Scientist: The target is a PadR N-terminal domain-containing transcription regulator from Bacillota.

Target sequence: MDKSQMMKGILEGCILKIIDKSETYGYEIVEQLQRYGFADVKEGTLYPLLLRLEKKGLIAATFKPSPLGPKRKYYNLTEPGKEYVAGFYEVWNEVKQTVEEIFSEEAER

Starting binder: SNLTPEELEERERAMVFDIMQPIVSLAAELIDRENRARGIEEDSEEGDEIEMARLSEIAENLEKMNLAENPVIRKKLKARAAQ

Predicted structure:
């Protein structure tokens, strides 16, 4: 299993949380993910993910003028999106705890 | 302009993202039409997986053609971002 496949579901949850913190746009999300340590995430990775999240109704977009190019698409979480983020984090903590317990038992041998 | 090389690159990449987003959105609309024509239900798990795979391939190919593979385009975007 390569790193990007393992991280796919986690990446969507992280994207939604970044948007939850403040209204933002696509390239800023890429930049933030890379700063948090997702160094292999590229712009091409985000285009389909953002469209999928929007199609699922988890994020909503508004277009704002941009001084240097076309209008910029800004995202905010919808109410279903906020619920999804909370549910994702609960599941993540369960998975994280299970994995850490299994690896801790091996280390104790 | 007094922007560092890193700040200019960030502006260029943000501009390219803004340009590419509507292109990828149009591709998604066309894929949805193809799926409907083939009897694949919109919003089904099968339809979503097909759309996701095809969009990812399209986005990767467009990036290779426009950013990584064409230094003339990158130079023009850098000049525009410095304004």

Colleague: Every structure and binding effect we discuss is predicted by computation, not measured.

Scientist: The binder's loop residue Q83 has no stable contact with the target. What does Q83R do?

Colleague: Predicted binding is about the same. Arginine also stays clear of the target, which probably explains it. The start remains our reference, the best design so far.

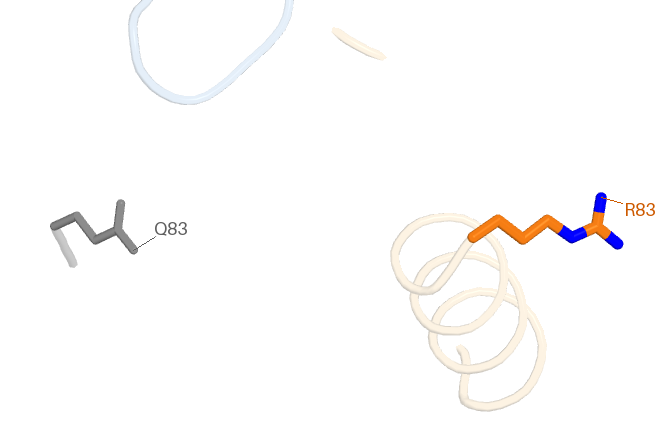
Q83R, with the old binder overlaid on the new pose, the old side chain gray and the new orange; target residues, otherwise blue, are too distant to draw. Throughout, dashed lines are the polar contacts of just the one model drawn; some don't hold up in repeat predictions, and the text doesn't count them.

Scientist: And S25D? This serine in binder helix 1 grazes target L51 and K73.

Colleague: The prediction is level. Aspartate forms a salt bridge with target K73, while binder Q21 loses its hydrogen bond to target Y75. These and other shifts may cancel.

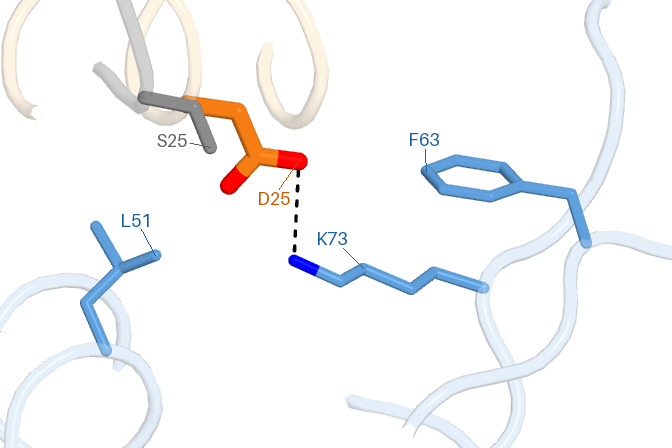
S25D with target L51, F63 and K73.

Scientist: In helix 2, binder L55 rests against target P48. What about L55V?

Colleague: There is no appreciable predicted change. Valine still reaches P48, so a shorter hydrophobic side chain seems sufficient.

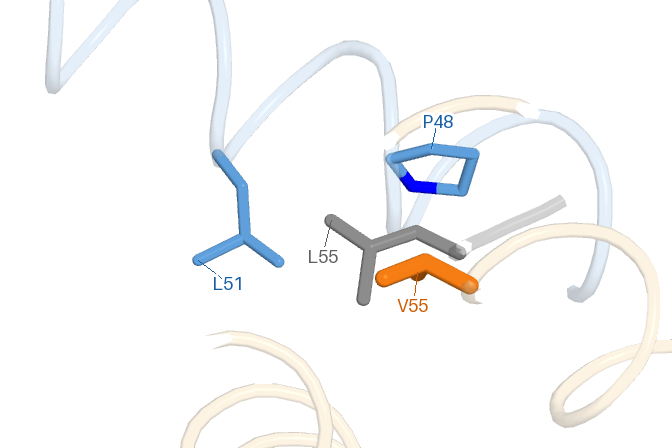
L55V beside target P48 and L51.

Scientist: E63D shortens a helix 2 glutamate that touches target G44 and the similarly charged E43, and hydrogen-bonds to the G44 backbone. How does it fare?

Colleague: It gives a predicted gain and becomes the reference. Aspartate keeps the hydrogen bond and now lies against target K42. It remains near target E43, so a better fit beside the positive lysine is a likelier reason than escape from repulsion.

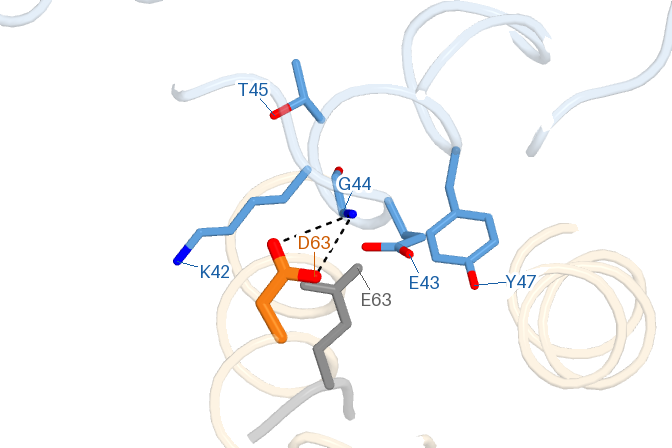
E63D with target K42, E43, G44, T45 and Y47.

Scientist: Binder E42, in a loop, brushes target K55. What happens with E42P?

Colleague: Predicted binding holds steady, and the substitution is not kept. Proline makes no lasting target contact, but the glutamate apparently contributes little in this reference.

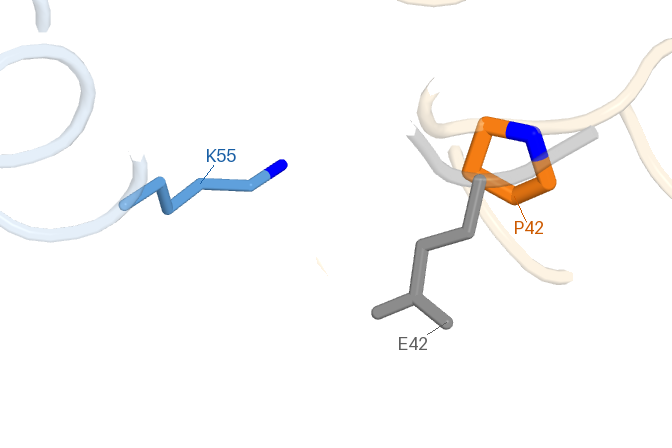
E42P near target K55.

Scientist: What about E51L, which replaces a helix 2 glutamate salt-bridged to target K55?

Colleague: That is a predicted gain, and it carries forward. Leucine lies against K55, and binder D48 forms a salt bridge with target R52. Lysine's long hydrocarbon stem can suit a nonpolar neighbor, and the new charge pair may also help.

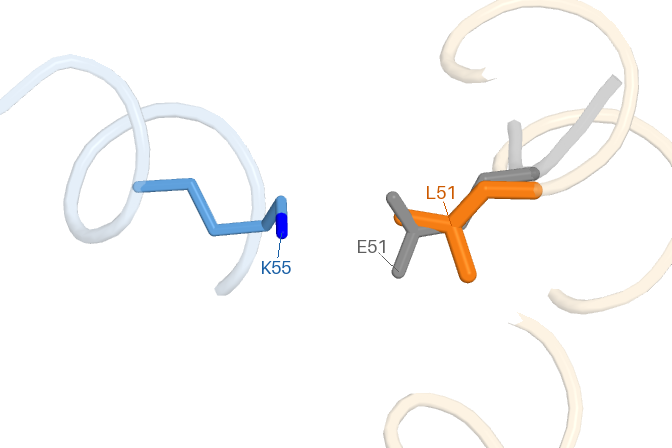
E51L beside target K55.

Scientist: How does I19K+L62F do? Binder I19 in helix 1 contacts target P70, and L62 in helix 2 skims target Y47.

Colleague: The predicted loss is large. Neither new residue holds a target contact, and binder D18 no longer nestles against target R72. Putting a charge at the hydrophobic P70 contact is plausibly costly, but this variant cannot separate the substitutions.

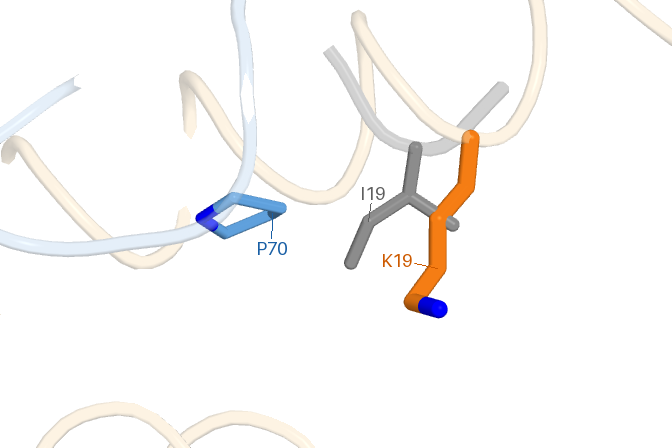
I19K with target P70.

Scientist: V24F enlarges a helix 1 residue that sits against target Y47. What follows?

Colleague: Essentially no change in the prediction. Phenylalanine meets the same tyrosine, suggesting that the ring fits but adds little beyond valine.

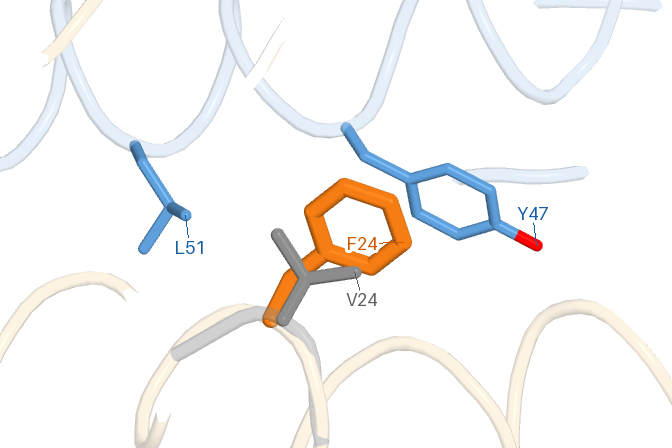
V24F with target Y47 and L51.

Scientist: Now E10H+F17W, both in helix 1. Binder E10 is near the like charge of target E31, while F17 contacts target G26, Y27, E43, L46 and Y47.

Colleague: The pair is predicted to match the reference. Histidine hydrogen-bonds to target Y25 and E31 and touches Y27, and tryptophan adds target L50 to the existing contacts. Binder Q21 loses its hydrogen bond to target Y75, however, which may offset those additions.

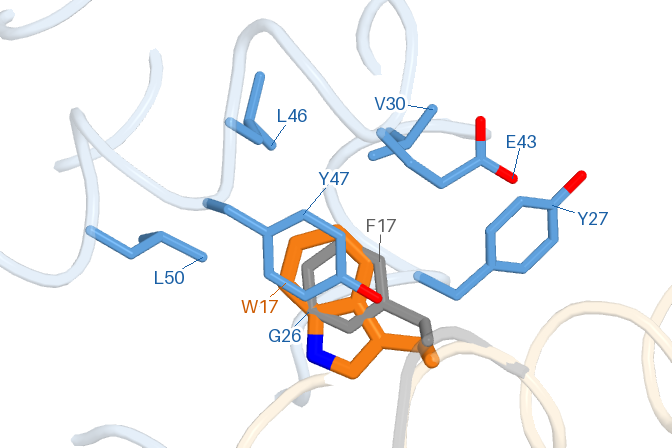
F17W among target G26, Y27, V30, E43, L46, Y47 and L50.

Scientist: Binder L51 now leans on target K55. Does L51M matter?

Colleague: Hardly, by the prediction, so leucine stays. Methionine only grazes K55. That suggests the earlier gain owes more to replacing glutamate than to leucine's particular fit.

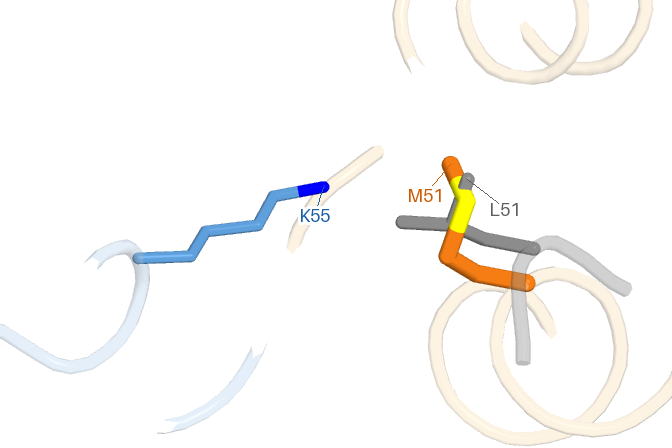
L51M near target K55.

Scientist: What about E12I+E42P? Binder E12 in helix 1 has no stable target contact, and in this reference the loop's E42 forms a salt bridge with target K55.

Colleague: Together they bring a predicted gain, and both enter the reference. Neither new residue steadily touches the target, though binder A28 now meets target L51. The contacts don't readily explain the result. E42P alone is neutral in an earlier reference, but its contacts differ there, so neither substitution can take the credit.

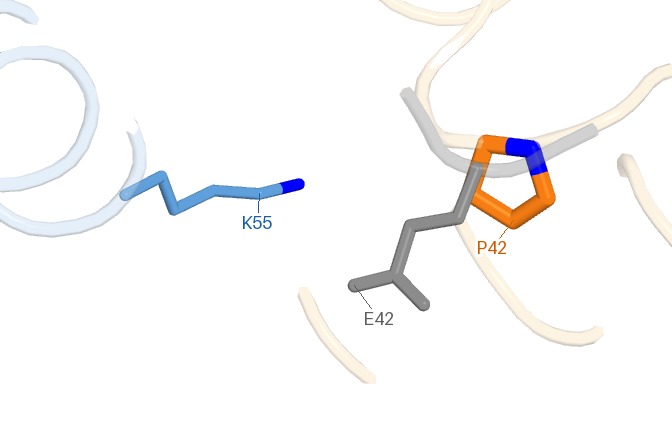
E42P, from E12I+E42P, with target K55.

Scientist: M15A trims a helix 1 methionine that lightly touches target R72. What is the effect?

Colleague: A predicted gain makes this the new reference. Alanine sits at the edge of contact with target L68, G69, P70 and R72, and binder R11 now reaches target P67 and L68. A small side chain probably lets this target loop settle against the helix.

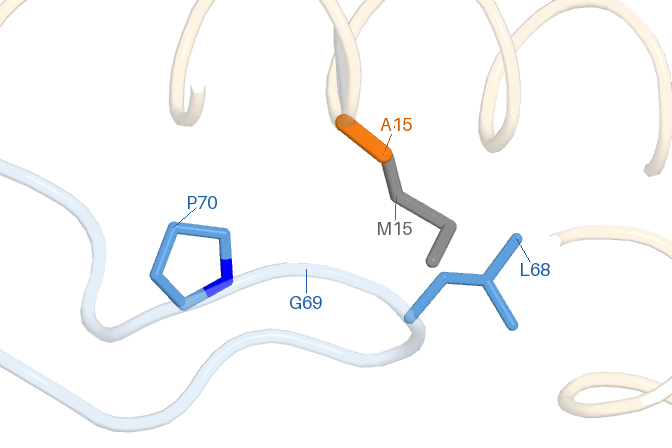
M15A beside target L68, G69 and P70.

Scientist: And R11W, at that helix 1 arginine lying along target P67 and L68?

Colleague: It produces a predicted loss. Tryptophan retains only L68. Binder D18 also loses contact with target P70, and binder R80 loses its hydrogen bond to the L68 backbone. The rigid ring may fit this loop less well than flexible arginine.

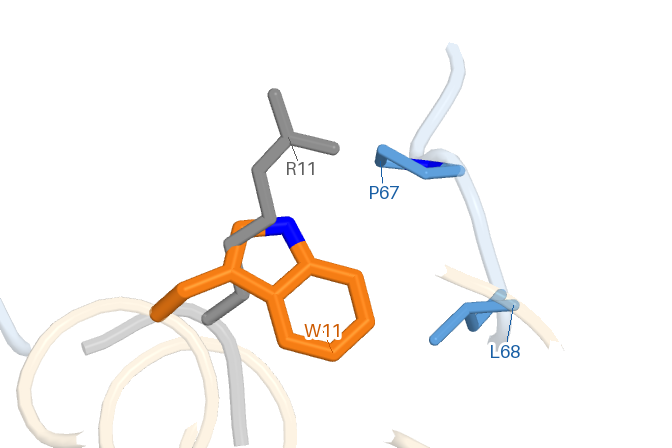
R11W with target P67 and L68.

Scientist: Binder L62 in helix 2 makes only glancing contact with target Y47. How does L62R compare?

Colleague: The prediction is a loss. Arginine finds no steady target partner. Although some contacts appear elsewhere, binder L55 separates from target L51, and binder D63 from target K42. Leucine may therefore help position helix 2.

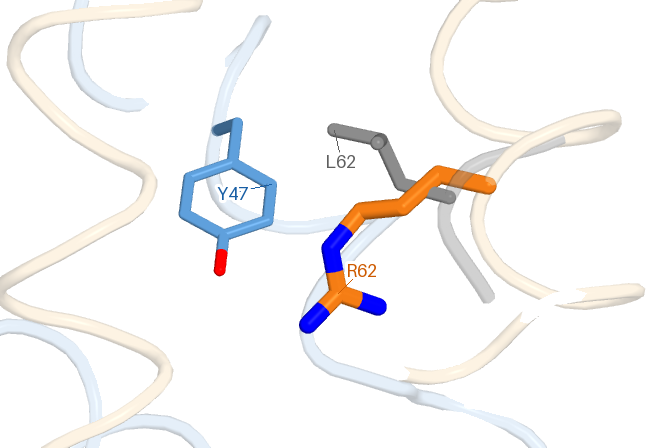
L62R near target Y47.

Scientist: What does V72K do, at a helix 3 position with no persistent target contact?

Colleague: It leaves predicted binding much as it is. Binder L77 now touches target L68, but the lysine itself stays out of the interface, presumably why it is tolerated.

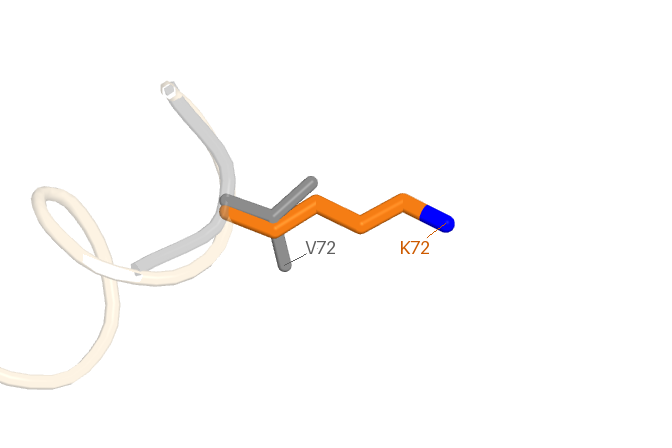
V72K, with no target residue near enough to draw.

Scientist: Binder A15 just brushes target L68, G69, P70 and R72. What about A15L?

Colleague: A predicted loss results. Leucine only skims L68, G69 and P70, and binder R11 loses target P67. Both leucine and methionine trail alanine, which supports the inference that bulk here hinders the loop's approach.

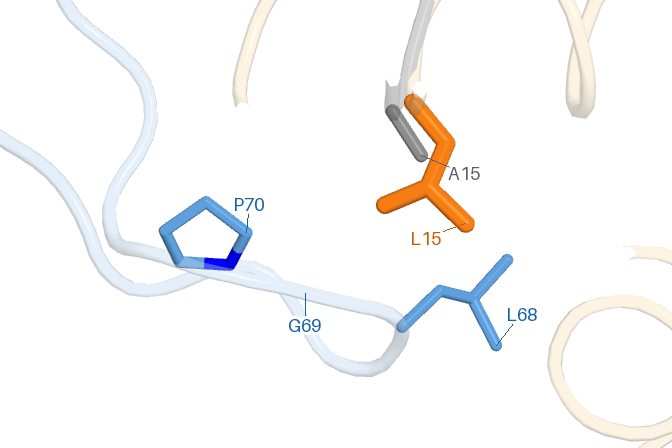
A15L beside target L68, G69 and P70.

Scientist: And L55A, where the helix 2 leucine now contacts target P48 and L51?

Colleague: The variant is about even with the reference in predicted binding. Alanine scarcely reaches P48, while binder A59 gains contact with target Y47. As with valine, the result suggests that size matters little here.

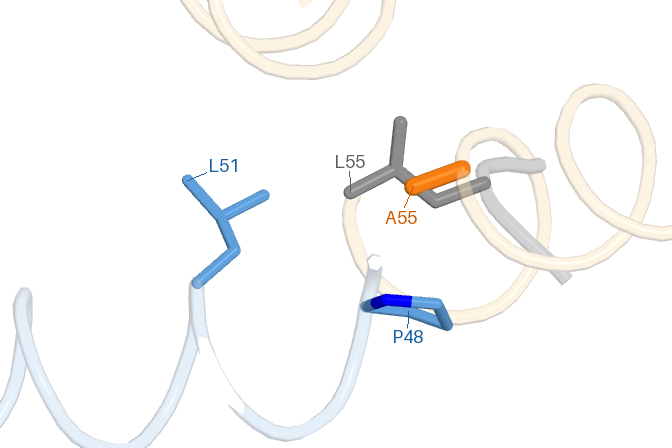
L55A with target P48 and L51.

Scientist: Which design comes out best overall?

Colleague: The one carrying E12I+M15A+E42P+E51L+D63 in place of E63, that is, the reference since M15A. It shows a large predicted gain over the start, and its interface is modelled with confidence.

Final binder: SNLTPEELEERIRAAVFDIMQPIVSLAAELIDRENRARGIEPDSEEGDEILMARLSEIAENLDKMNLAENPVIRKKLKARAAQ

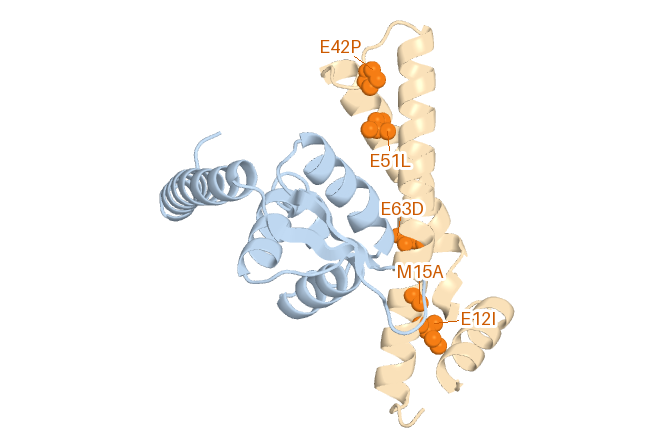
The final complex, with the target pale blue, the binder pale orange and side chains that differ from the start as orange spheres.

Scientist: So what does this target want from a binder?

Colleague: The predictions favor a helix 1 with an aromatic residue at position 17, against target Y27, L46 and Y47, and hydrophobic residues at 20 and 24 also meeting Y47. Around that core, binder D18, D32 and D48 pair with target R72, K55 and R52 respectively, and binder Q21 hydrogen-bonds to target Y75, though no variant substitutes these polar residues.

Beside the target loop from P67 to P70, they favor arginine at binder position 11, a small residue at 15 and probably a hydrophobic one at 19. On helix 2, they favor leucine or methionine at 51, leucine at 62 and aspartate at 63, while 55 tolerates smaller nonpolar residues. Binder I12 and P42 are supported only as a pair.

They argue against bulk at binder position 15, tryptophan at 11, arginine at 62 and I19K+L62F. Extra contacts alone do not ensure a predicted gain, so judge each substitution by what happens across the whole interface.